# Mutating a minibinder against a Clostridium beijerinckii sugar/nucleoside kinase

The target is a ribokinase-family sugar/nucleoside kinase from Clostridium beijerinckii, possibly a single domain of it: MWTIDEARKTLVDIASKADIVMPGLDEADFLLGLTNKDDVADFFLNKEAKIVAVKLGPEGCYIKDKKEGVKVAGYNVSDLIQDTAGAGDGFAAGFLAGYLEKLSLNEIGQYANGVGTMATLVQGDMEGYPYYDQLMEFIGKRQGVER

The starting design is a 65-residue minibinder: RRRLRIRLVLFFSDSLLLARFSFPADRTNYPIFDLFPIFDSYRNGNGSVDDPDVSVDIYRFPLPR

A model of the two together, with the target as the first chain:
């Protein structure tokens, strides 16, 4: 049987070999003993990560690569939340879509925060799929410009 | 045709998820609609990749609690 310390060390090793790491602050504290978002990002960037997205809950995310770090604001929808299932899945899907499209760190964060937040506004994961136009309107093209 | 391989690690409150993707290297537009089911299917157990050009292996590791 593995001790907690042996399990923690193994999970850190797995995460240390990833190209993209998306830690939450609570989980990074548990696994690494680090509480500062920039320290968490740098830990993985000093291993094999090319890009790190530190999830900040309601404050959005902090995205850092080897060139820069950008804090990307979240969306305040606390009165509209219906189901938090799939928020992390949505964040990951939005992030990966933006990364593969080679968008800026700020735009990647908007996609990730946007899809993750939209997943909380509907009941059930299958019904949480954002259409592209809905995402674009949600994340900032809502300044009165129709799509 | 050249492949882009990406190891992605997600942290959940109860687990760490490793996803190892393989994409065609010259493909640059993945609609969120195509990507979201990959992650959603893993968490809900309904997984499949509905794009023949994309492969993914998903591993879940419980956090020691």
């Amino acid at each position: 049987m593995w001790t907690i310390d042996e399990a923690r060390k193994t999970l850190v090793d797995i995460a240390s070999k990833a190209d993209i790491v998306m830690p939450g602050l609570d989980e990074a504290d548990f696994l690494l003993g680090l509480t500062n978002k920039d320290d968490v990002a740098d830990f993985f960037l000093n291993k094999e990560a090319k890009i790190v997205a530190v999830k900040l809950g309601p404050e959005g995310c902090y995205i850092k690569d080897k060139k820069e770090g950008v804090k990307v604001a979240g969306y305040n929808v606390s009165d509209l939340i219906q189901d938090t299932a799939g928020a992390g899945d949505g964040f990951a899907a939005g992030f990966l879509a933006g990364y593969l499209e080679k968008l800026s760190l700020n735009e990647i964060g908007q996609y990730a925060n946007g899809v993750g937040t939209m997943a909380t506004l509907v009941q059930g994961d299958m019904e949480g799929y954002p259409y592209y136009d809905q995402l674009m309107e949600f994340i900032g093209k809502r300044q009165g410009v129709e799509r | 045709r050249r492949r882009l391989r990406i190891r992605l690690v997600l942290f959940f409150s109860d687990s760490l998820l490793l996803a190892r993707f393989s994409f065609p290297a010259d493909r640059t537009n993945y609609p969120i609609f195509d990507l979201f089911p990959i992650f959603d299917s893993y968490r809900n157990g309904n997984g499949s990749v509905d794009d023949p050009d994309v492969s993914v292996d998903i591993y879940r590791f419980p956090l020691p609690r």

The binder's first strand pairs with the target strand I20–M22, while its helix lies against the target helix running from G88 to E101. The site is largely hydrophobic, with acidic target residues E27, D89 and D125 alongside. All structures and binding outcomes here are computed, and none has been measured.

Each step mutates the template, meaning the best design so far, and is compared with it.

## Step 1: I6F/F61M

Binder I6, in the first strand, rests against target I20 and Y99. Binder F61, in the third, touches target L11 and I14.

The predicted effect is negative. M61 keeps the same partners, while F6 trades target Y99 for D19 and L96. The larger ring may fit poorly, but either mutation could be responsible.

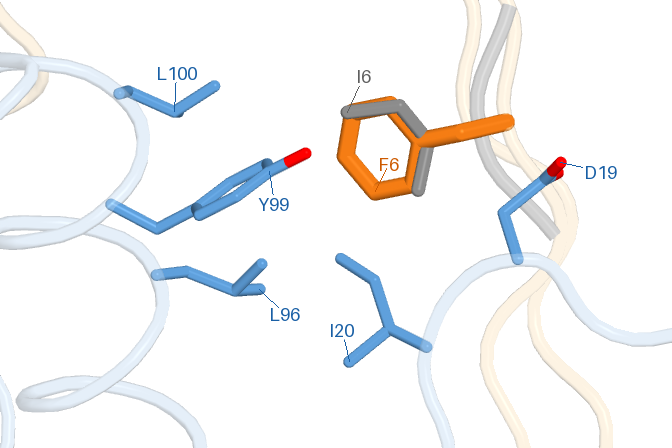
I6F is shown with the old side chain in gray, the new one in orange, and target D19, I20, L96 and Y99 in blue. These views use one predicted model apiece and draw its polar contacts as dashes; the description keeps to bonds found in a majority of the models.

## Step 2: I32N

In the binder helix, I32 sits against target A97 and V115.

This mutation has a negative predicted effect. N32 only grazes target P130 and Y132, suggesting that a polar amide cannot replace isoleucine on this nonpolar patch.

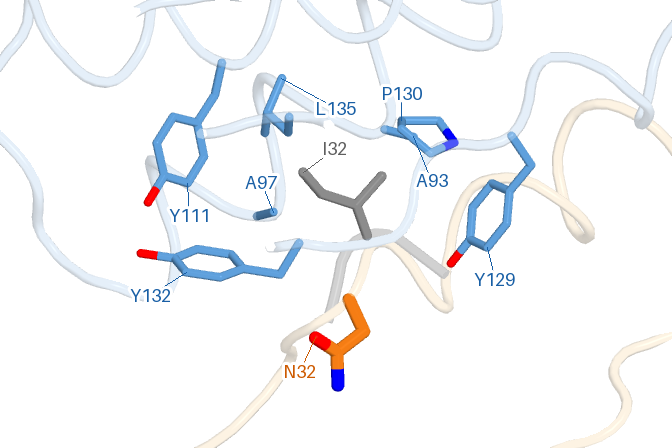
I32N appears among target A97, Y111, P130 and Y132.

## Step 3: F12D/D40R

Binder F12, in the first strand, brushes target E27, G88 and D89. Binder D40, in the helix, lies near the like charges of target D89 and D125.

The predicted effect is strongly negative. No reliable pose emerges, so new contacts cannot be read. An aspartate at position 12 might be repelled by the nearby acids, although this step cannot separate the two mutations.

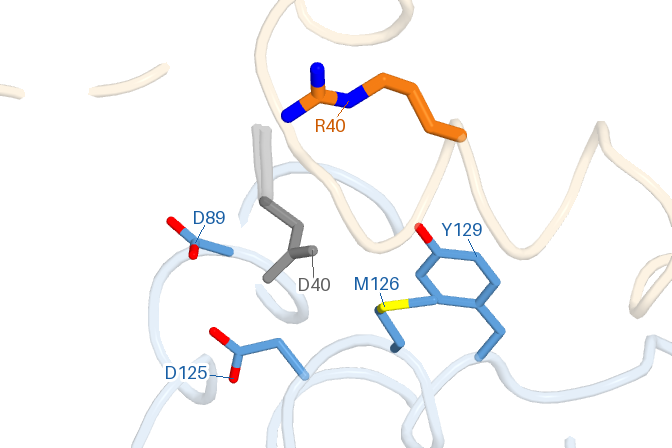
D40R is overlaid on the template's pose beside target D89 and D125.

## Step 4: F36S

From the binder helix, F36 contacts target D89, G90, A93 and Y129.

The predicted effect is neutral, and the template stays. S36 retains only target Y129, while binder R65 gains a salt bridge to target E27 and binder R43 loses one to target D125. The ring seems less important than its contacts suggest.

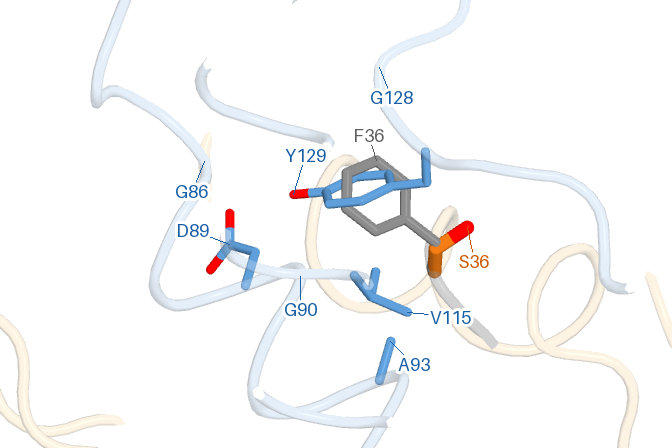
Target D89, G90, A93 and Y129 surround F36S.

## Step 5: I6H

This step changes only binder I6, the strand residue touching target I20 and Y99.

A large negative effect is predicted, and the binder can no longer be placed with confidence. Together with step 1, this suggests that the position suits a branched aliphatic side chain better than a ring, especially a polar one.

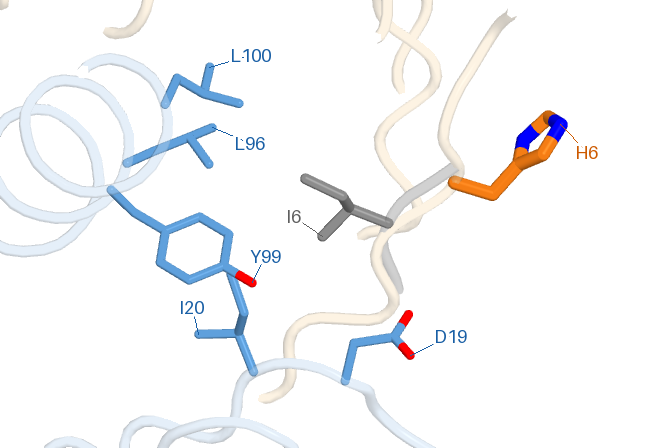
I6H is superimposed on the template's pose near target I20, L96 and Y99.

## Step 6: L16F

Binder L16, in the second strand, leans on target L11.

The predicted effect comes out negative. F16 keeps that partner and adds target I14 and A15, but binder R43 loses its salt bridge to target D125. That bridge also disappears in the neutral step 4, so the contacts do not explain the result.

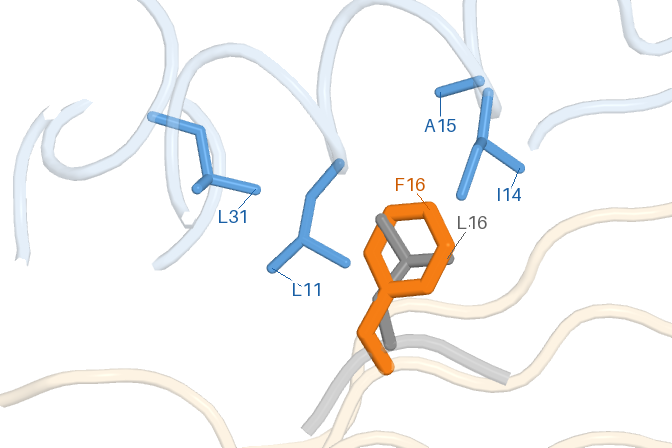
L16F is drawn with target L11, I14, A15 and L31.

## Step 7: S13N

Binder S13 lies in a loop, in marginal contact with target E27.

Predicted binding is essentially unchanged, and the mutation is not kept. N13 finds no lasting partner, so exchanging these small polar residues probably matters little to the interface.

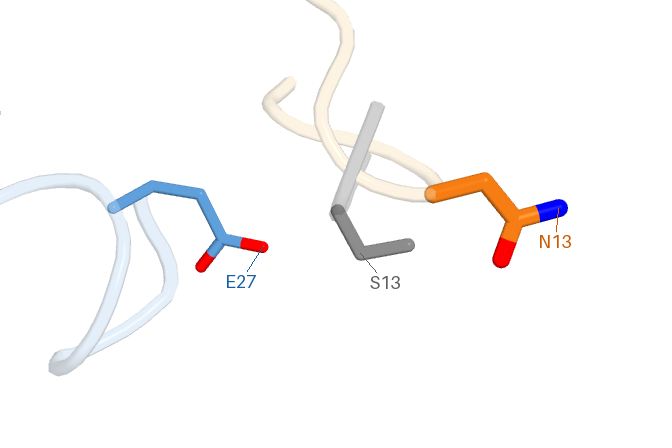
S13N is shown near target E27.

## Step 8: P37R/D40R

Both positions lie in the binder helix. P37 has no stable target contact, while D40 touches target D125 and sits near target D89, acid against acids.

The predicted effect is positive, and this design becomes the template. R40 forms a salt bridge with target D125 as binder R43 loses its own, and R37 still has no regular partner. Reversing the charge plausibly relieves repulsion, and removing proline may steady the helix, but neither contribution is isolated. The result also casts suspicion on F12D in step 3.

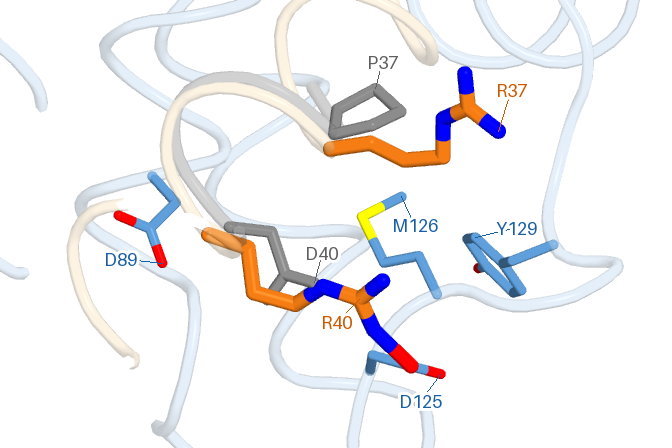
P37R and D40R appear with target D89, D125, M126 and Y129.

## Step 9: F33K

Binder F33, also in the helix, lies against target M126, P130 and Y131.

The mutation has a positive predicted effect and joins P37R/D40R in the template. K33 keeps only target Y131, which binder I32 now reaches too, while leaving target A93 and Y111. A flexible cation may suit this acidic neighbourhood, though no new salt bridge supports that idea.

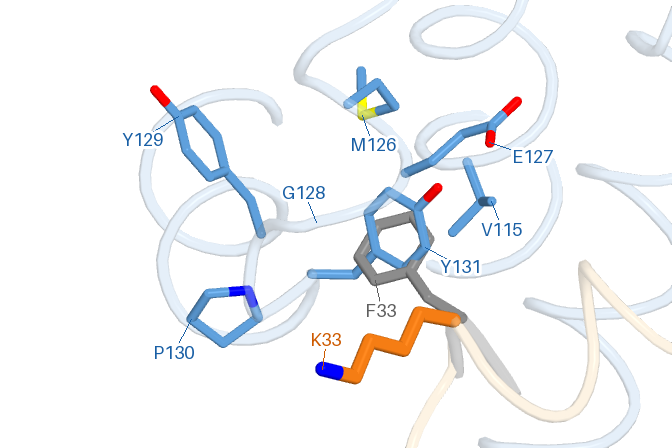
F33K is shown beside target M126, E127, P130 and Y131.

## Step 10: Y30F

Binder Y30 reaches from a loop to target L100.

Here the predicted effect is negative. F30 still touches L100, but binder I6, R7 and I32 lose contact with target Y99, A18 and Y131, respectively. The binder may settle differently; the local contacts offer no explanation.

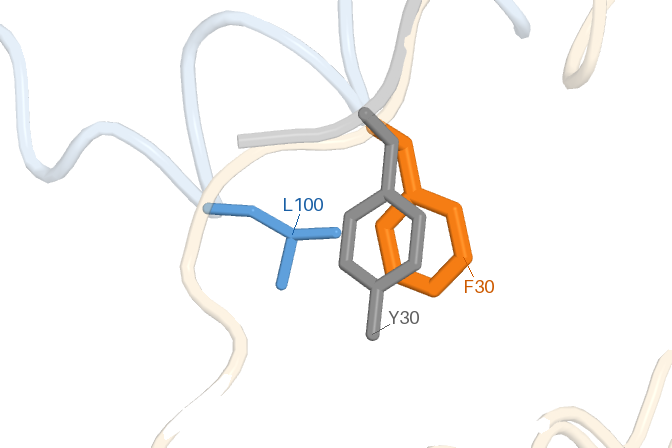
Y30F is drawn next to target L100.

## Step 11: Y30I/R43H

Binder Y30 touches target L100, and binder R43, in the helix, forms a salt bridge with target D89.

The pair is neutral in its predicted effect, leaving the template as it is. I30 stays on L100. H43 makes only faint contact with D89, but binder R40 takes over the salt bridge, which may compensate. Tyrosine at position 30 appears dispensable in this combination.

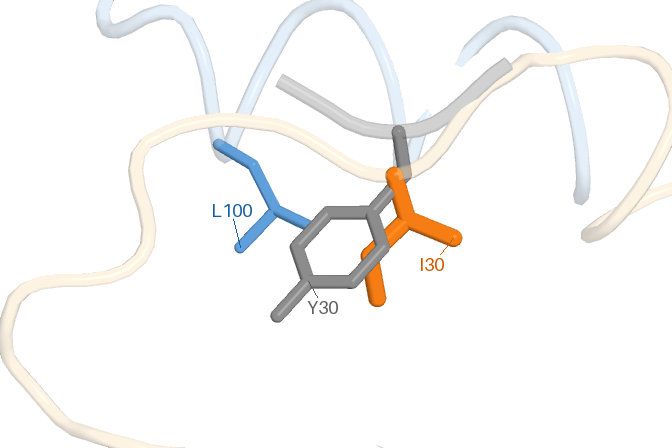
Y30I is pictured with target L100.

## Step 12: K33L/L63Q

Binder K33 contacts target Y131, and binder L63, in the terminal loop, contacts target L31.

Together the mutations have a negative predicted effect. L33 merely skims target M126 and Y132, Q63 moves to target L11, and binder F11 loses its backbone hydrogen bond to target M22. Losing the lysine or making position 63 polar could each contribute.

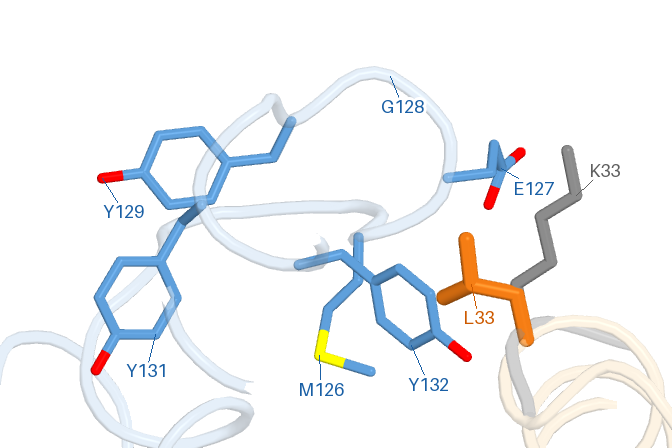
K33L appears near target M126, Y131 and Y132.

## Step 13: F39H

In the binder helix, F39 covers target D89, A92, A93 and L96.

The effect on predicted binding is strongly negative. H39 leaves the alanines and leucine, and hydrogen bonds to target Y129 and the backbone of target D125. Binder I32 and F36 lose contacts too. The new polar bonds apparently cannot repay the lost hydrophobic packing.

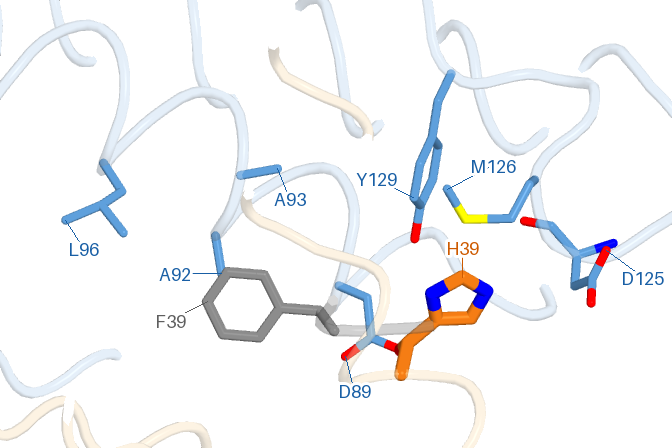
F39H is shown among target A92, A93, L96, D125 and Y129.

## Step 14: F11E/R40K

Binder F11, in the first strand, nestles among target A15, V21, P23, E27 and L31, its backbone hydrogen bonded to target M22 and K55. In the current template, binder R40 rests against target D89.

The predicted effect is large and negative. E11 is left against the like charge of target E27, and K40 scarcely reaches target D89 and D125. Replacing a well-enclosed ring with an acid is the likelier cause, although R40K may contribute.

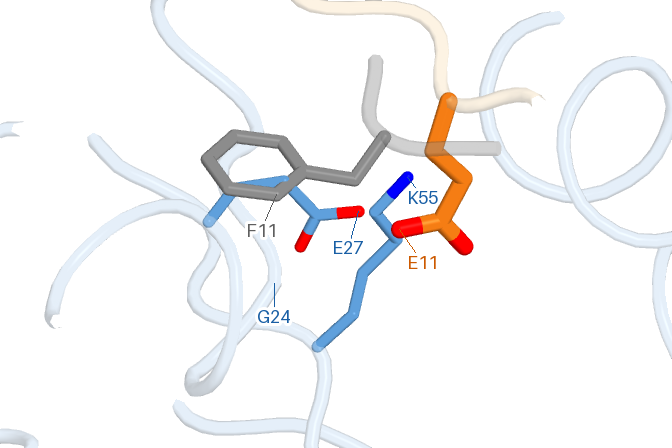
F11E is shown near target G24, E27 and K55, with the old binder laid onto the new pose.

## Step 15: L63I

Binder L63, near the end of the chain, touches target L31.

No appreciable effect is predicted, so leucine stays. I63 meets target L11 and F30, while binder P64 loses target I4 and F30. This loop seems able to exchange one set of hydrophobic contacts for another.

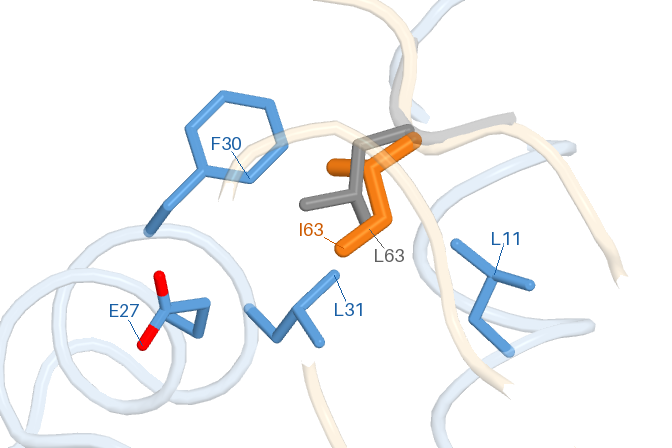
L63I is drawn with target L11, F30 and L31.

## Step 16: Y30F/R65I

Binder Y30 lies on target L100, and the binder's terminal R65 lies on target F30.

The predicted effect is negative. Both new residues keep those partners, but binder I6, R7 and K33 lose contacts. The resemblance to step 10 suggests that Y30F may suffice to explain this, leaving the role of R65I unclear.

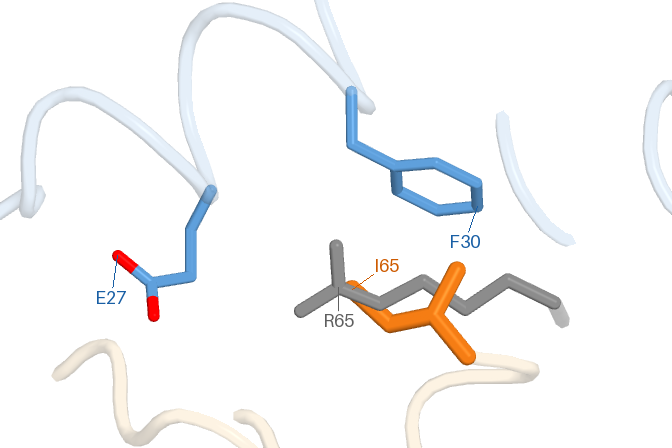
R65I appears beside target E27 and F30.

## The resulting design

The best design comes from step 9 and carries F33K/P37R/D40R. Relative to the start, the predicted effect is strongly positive, and the interface is modelled with confidence.

Its sequence is: RRRLRIRLVLFFSDSLLLARFSFPADRTNYPIKDLFRIFRSYRNGNGSVDDPDVSVDIYRFPLPR

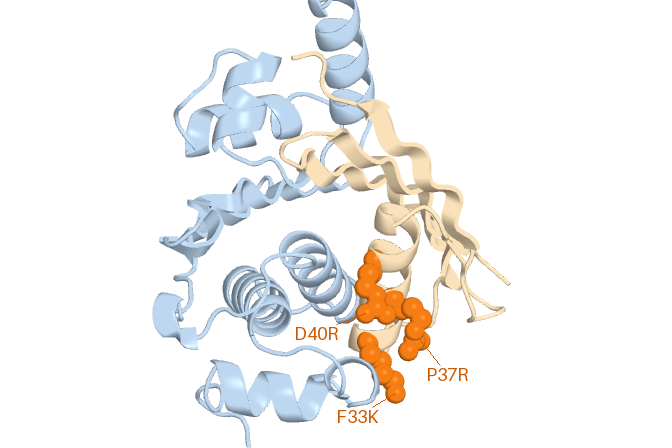
The whole complex shows the target in pale blue and the binder in pale orange, with side chains that differ from the start as orange spheres.

## What this target wants from a binder

The predictions favor a hydrophobic binder strand, from I6 to F11, paired with target I20–M22, with isoleucine at position 6 and phenylalanine at 11. In the binder helix, they favor nonpolar I32 against target A97 and V115, and F39 against target A92, A93 and L96.

Near target D89 and D125, the favored helix is positively charged, with lysine at 33 and arginines, introduced together, at 37 and 40. Binder positions 13, 36 and 63 tolerate asparagine, serine and isoleucine, respectively.

The predictions argue against polar residues at binder positions 6, 32 and 39, against phenylalanine at 16 or 30, and, with less certainty because those mutations came in pairs, against acids at 11 or 12 beside target E27.